# Substitutions in a nanobody against pyridoxamine 5'-phosphate oxidase

The target was a bacterial pyridoxamine 5'-phosphate oxidase.

Target sequence: MLNEKLLEVLSHSTDGAISIVTNGDDGPHLVNTWNSYVVVTPEDKLLIPAYGYNKTEKNLSVHNDVTLSIASKEIQGYKAKGTGFILKGTTRFLKSGEDFERMKEKFSWVRAVLEITVSSAKQML

Starting nanobody, numbered sequentially along the chain: QVQLVESGGGLVQAGGSLRLSCAASGLNLNNITMAWFRRAPGKEREFVAAIVWFFGSTYYADSVKGRFTISRDHAKNTVSLQMNSLRPEDTAVYYCAADWLFNLAYVTRPSQYDYWGQGTRVTVSA

All structures and outcomes here came from computer prediction, not laboratory measurement.

## F55->Y

In CDR2, the nanobody's F55 lay against target helix residues E4, L7 and E8. Changing it to tyrosine left predicted binding about the same, and the starting design remained the parent. The mutant could not be placed reliably, so the added hydroxyl's role was unclear.

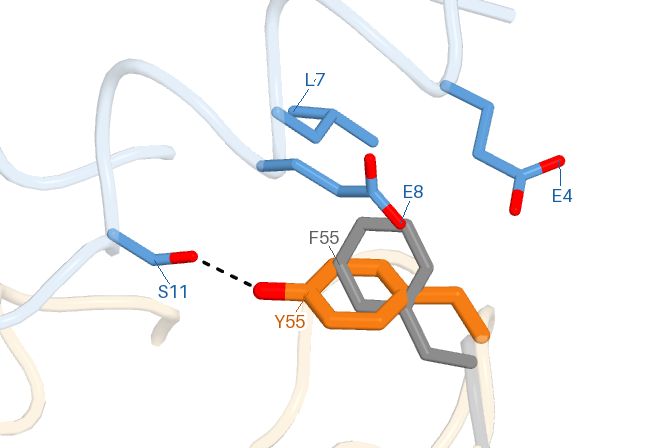
F55->Y beside target E4, L7, E8 and S11, with the old side chain gray, the new one orange and target residues blue. Here and below, any dashes link polar atoms that lie close in one sampled model; a bond that most other predictions lack is treated as absent in the text.

## L101->P + Y115->W

This mutant altered two CDR3 residues: L101, which touched target L7, S11 and V40 and shared a backbone hydrogen bond with V40, and Y115, which rested on and hydrogen-bonded to target R102. Predicted affinity fell.

No dependable pose emerged. Proline lacks a backbone NH and tryptophan lacks tyrosine's hydroxyl, so either substitution might have cost a hydrogen bond.

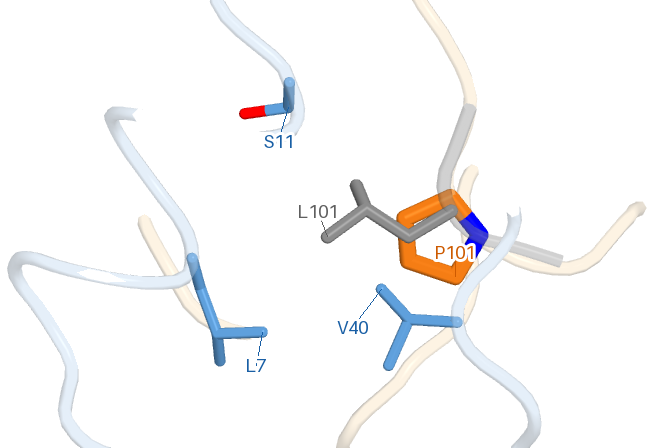
L101->P laid onto the parent's pose, with target L7, S11 and V40.

## N31->Y + F54->R

N31 in CDR1 touched target V40 and hydrogen-bonded to D44 and the backbone of T41, while F54 in CDR2 leaned on target M1 and E4. With tyrosine and arginine in their places, the mutant was a poorer predicted binder.

Its contacts were uncertain. A bulky ring may have disrupted asparagine's hydrogen bonds, but neither substitution was tested alone.

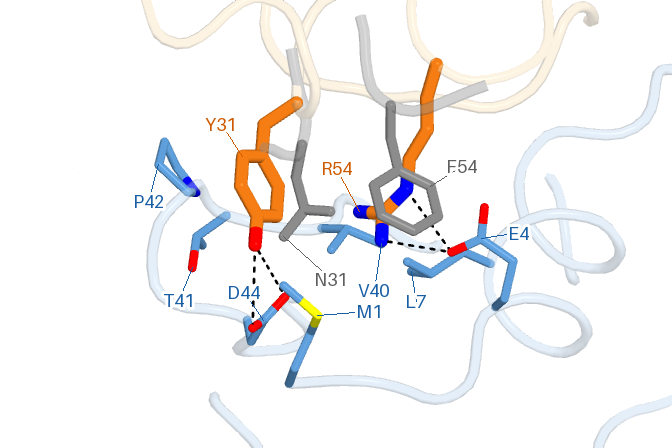
N31->Y + F54->R with target M1, E4, L7, V40, T41, P42 and D44.

## W100->E

The CDR3 tryptophan W100 nestled among target V39, T41, P42, L47, D99 and R102. Glutamate here was predicted to diminish binding. The resulting pose was unreliable, but a charged side chain probably made a poor replacement for a broad ring on this partly nonpolar surface.

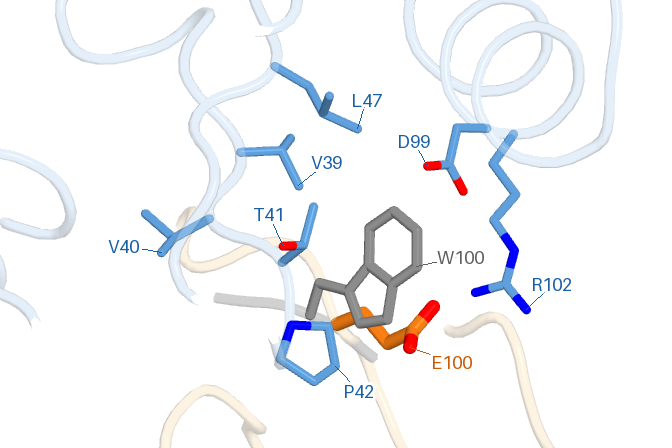
W100->E overlaid on the parent's pose, with target residues including V39, P42, L47 and R102.

## W100->S

The same tryptophan, spanning the target patch around V39, P42 and L47, was changed to small, neutral serine. Predicted binding was weaker, again without a trustworthy pose. Since charged and uncharged replacements both suffered, the likely common cause was the loss of the ring's packing.

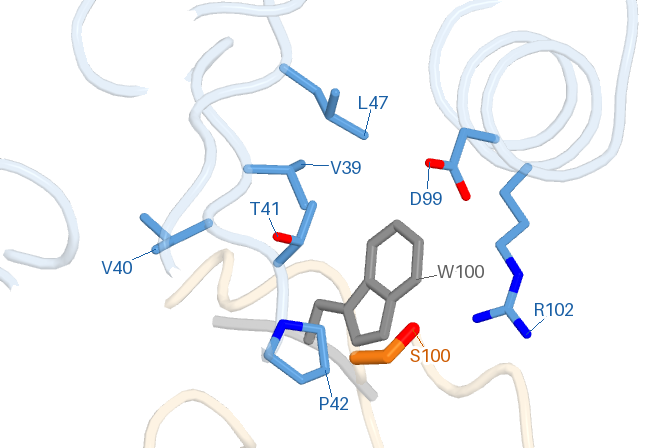
W100->S overlaid on the parent's pose, with target residues including V39, T41, P42 and L47.

## F54->T

The nanobody's F54, whose ring met target M1 and E4, became threonine. Predicted affinity rose sharply, and this mutant became the parent.

T54 only grazed target E4 and L7, but the nanobody's I32 gained contact with target P42. The smaller side chain may have let the neighbouring CDR1 settle closer. A residue that touches the target is not necessarily helping.

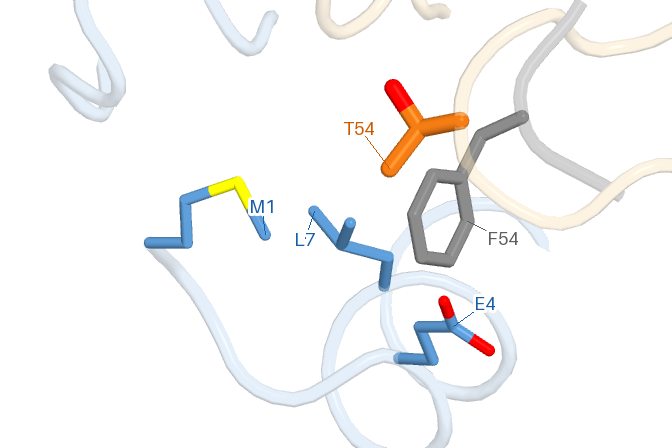
F54->T near target M1, E4 and L7.

## N30->V

In the new parent, N30 of CDR1 sat against target P42 and hydrogen-bonded to its backbone and to D44. Substituting valine made predicted binding much weaker. V30 scarcely reached either residue, and its nonpolar side chain could not form hydrogen bonds, which probably explained the drop.

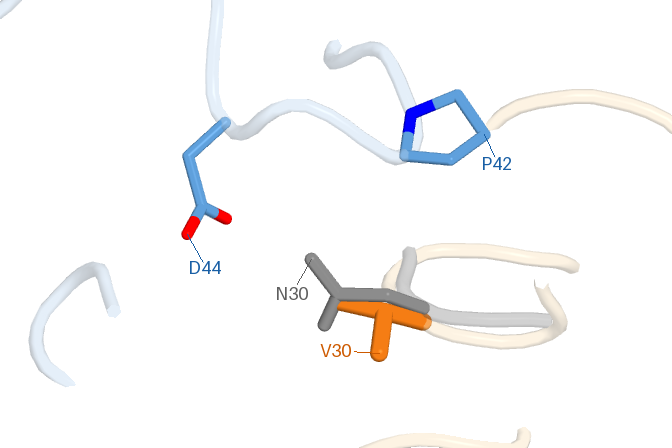
N30->V beside target P42 and D44.

## N30->D + F102->L

Aspartate replaced the nanobody's N30, the partner of target P42 and D44, while leucine replaced CDR3's F102, which only brushed target S11 and V38. The result was a far poorer predicted binder with no reliable placement.

Aspartate lacks asparagine's hydrogen-bond donor and may have repelled target D44, although a contribution from F102->L could not be excluded.

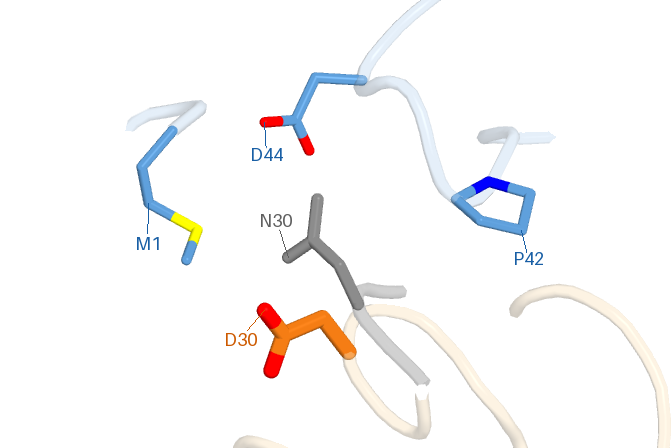
N30->D with target M1, P42 and D44.

## N30->H

Histidine was next tried in place of the nanobody's N30, which bonded to both target P42 and D44. Predicted affinity fell.

H30 kept a hydrogen bond to target D44 and touched M1, but lost the bond to the P42 backbone. Retaining part of the polar network may explain why histidine cost less than valine.

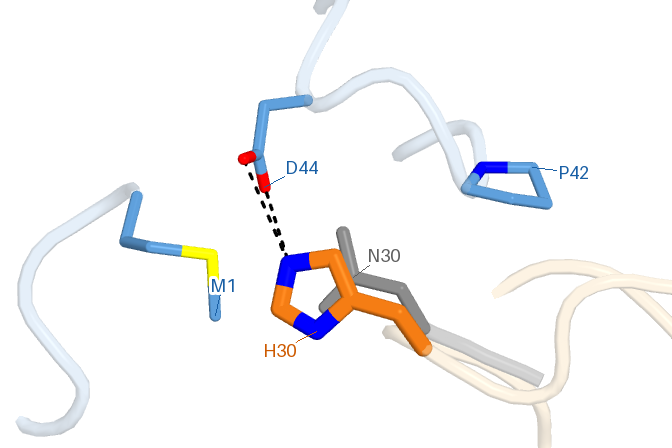
N30->H with target M1, P42 and D44.

## Y115->E

The nanobody's Y115, which offered target R102 both packing and a hydrogen bond, was changed to glutamate. This was predicted to diminish binding greatly.

E115 made no lasting contact with the target. Despite its complementary charge, glutamate apparently lacked the reach and flat surface that let tyrosine engage the arginine.

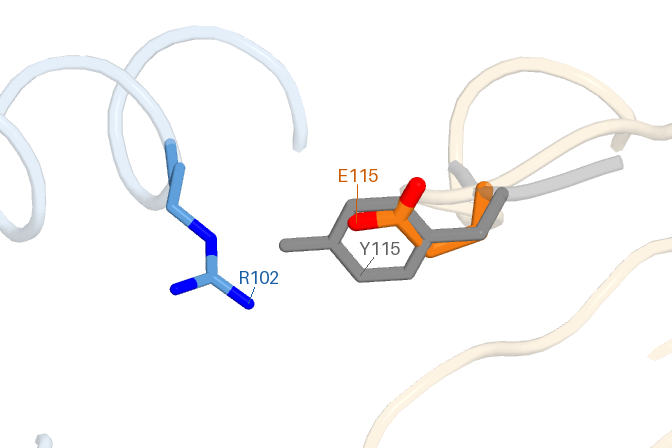
Y115->E beside target R102.

## D114->S

D114 in CDR3 lay against target R102 and formed a salt bridge with it, but also sat near the negative charge of target E105. With serine there, predicted binding was stronger, and the substitution was carried forward.

S114 made only glancing contact with target R102. Relief from repulsion by E105 plausibly outweighed the lost salt bridge.

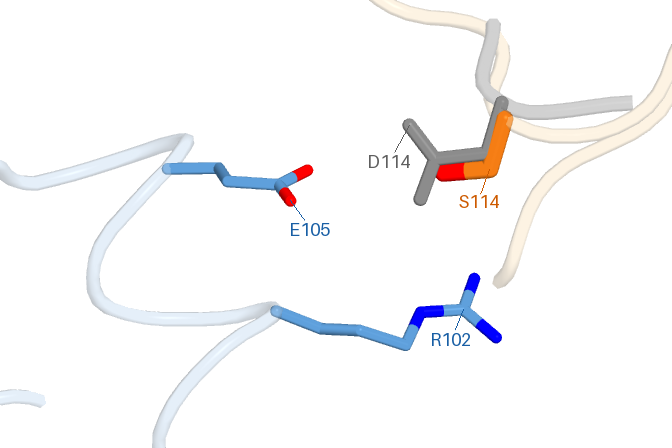
D114->S with target R102 and E105.

## F55->L + V107->A

Leucine replaced the nanobody's F55, which covered target E4, L7 and E8, and alanine replaced CDR3's V107, which had no consistent target contact. The pair was predicted to boost binding, and both substitutions joined the parent.

L55 covered the same helix residues, and A107 stayed off the target. Elsewhere, the nanobody's S114 gained a hydrogen bond to target R102, and its N103 gained packing against target S13. Meanwhile its N30 and I32 eased off target P42, and its L104 lost packing against target S11. Leucine may have fitted the helix better, or alanine may have shifted CDR3; the two effects were not separated.

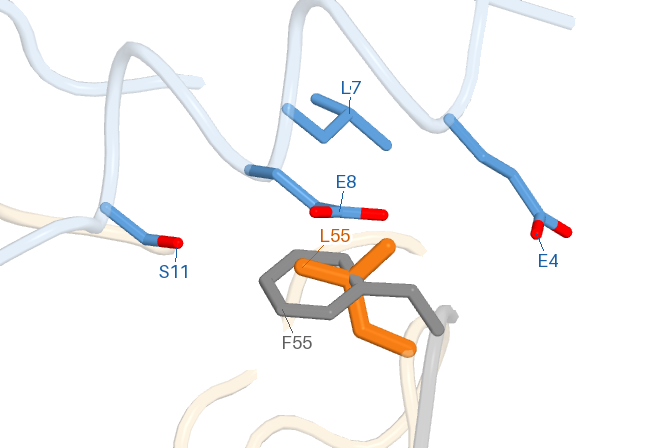
F55->L against target E4, L7, E8 and S11.

## L104->R

L104 in CDR3, which held target S11 through a hydrogen bond between backbones, became arginine. Predicted affinity was essentially unchanged, so the parent was kept.

R104 preserved that bond and added contacts with target H12 and S13, while the nanobody's N30 regained packing against target P42. The extra contacts brought no clear benefit, suggesting that this position worked mainly through its backbone.

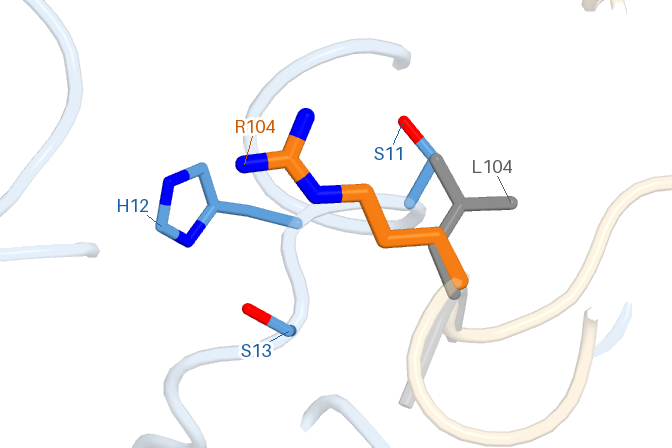
L104->R beside target S11, H12 and S13.

## F102->Y + N103->G

Two CDR3 neighbours changed together: F102, which skimmed target L10, S11 and V38, and N103, which hydrogen-bonded to the target's H12 backbone and touched S13 and S36. Predicted affinity fell steeply.

Y102 now met target V39 and K106, while G103 made only faint contacts. The nanobody's T54 and L101 lost packing against target L7, as did its A105 against target S13. Glycine may have loosened the loop, or tyrosine may have pulled it aside.

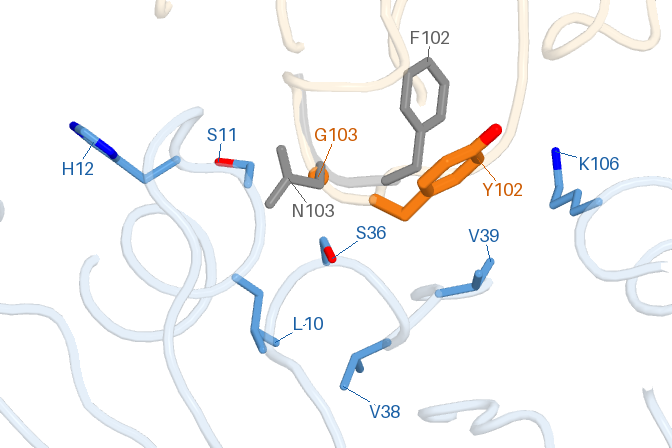
F102->Y + N103->G with target L10, S11, H12, S36, V38, V39 and K106.

## T54->I + L55->R

In the parent's CDR2, T54 rested on target L7, and L55 on target E4, L7 and E8. Changing them to isoleucine and arginine gave a much poorer predicted binder.

R55 formed salt bridges with target E4 and E8, but I54 made no stable contact, and neither residue covered target L7. Exposed salt bridges probably could not repay that lost hydrophobic packing, though either substitution could have been responsible.

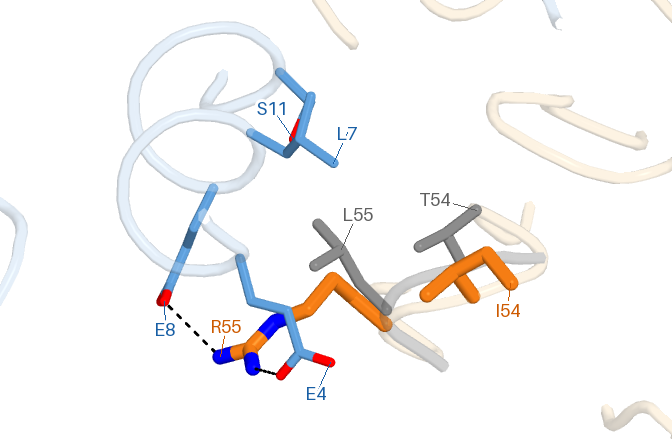
T54->I + L55->R with target E4, L7, E8 and S11.

## The resulting design and what the target favors

The best design carried F54->T + F55->L + V107->A + D114->S. Its interface was modelled with confidence, and its predicted binding was far stronger than that of the starting nanobody.

Final sequence: QVQLVESGGGLVQAGGSLRLSCAASGLNLNNITMAWFRRAPGKEREFVAAIVWTLGSTYYADSVKGRFTISRDHAKNTVSLQMNSLRPEDTAVYYCAADWLFNLAYATRPSQYSYWGQGTRVTVSA

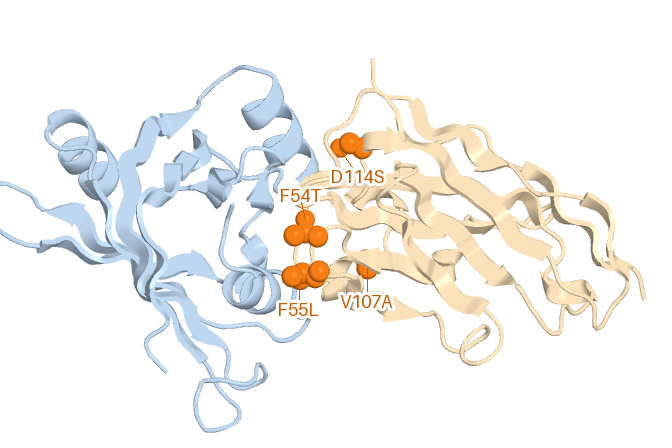
The final complex, with the target pale blue, the nanobody pale orange and side chains that differ from the start as orange spheres.

In CDR3, the predictions favored large aromatic residues at two sites: W100 on the target patch around V39, P42 and L47, and Y115 against target R102. They also supported keeping the nanobody's L101 and N103, although these were changed only in pairs. Position 114 did better with neutral serine than with an acid near target E105, while position 104 accepted leucine or arginine.

In CDR1, the predictions favored asparagine at position 30, and less certainly at 31, hydrogen-bonding to target D44 and the nearby backbone. In CDR2, they favored the modestly sized T54 and L55 over target L7. They argued against shrinking the CDR3 aromatic anchors, removing the CDR1 amides, or trading close packing for a charge that merely looks complementary.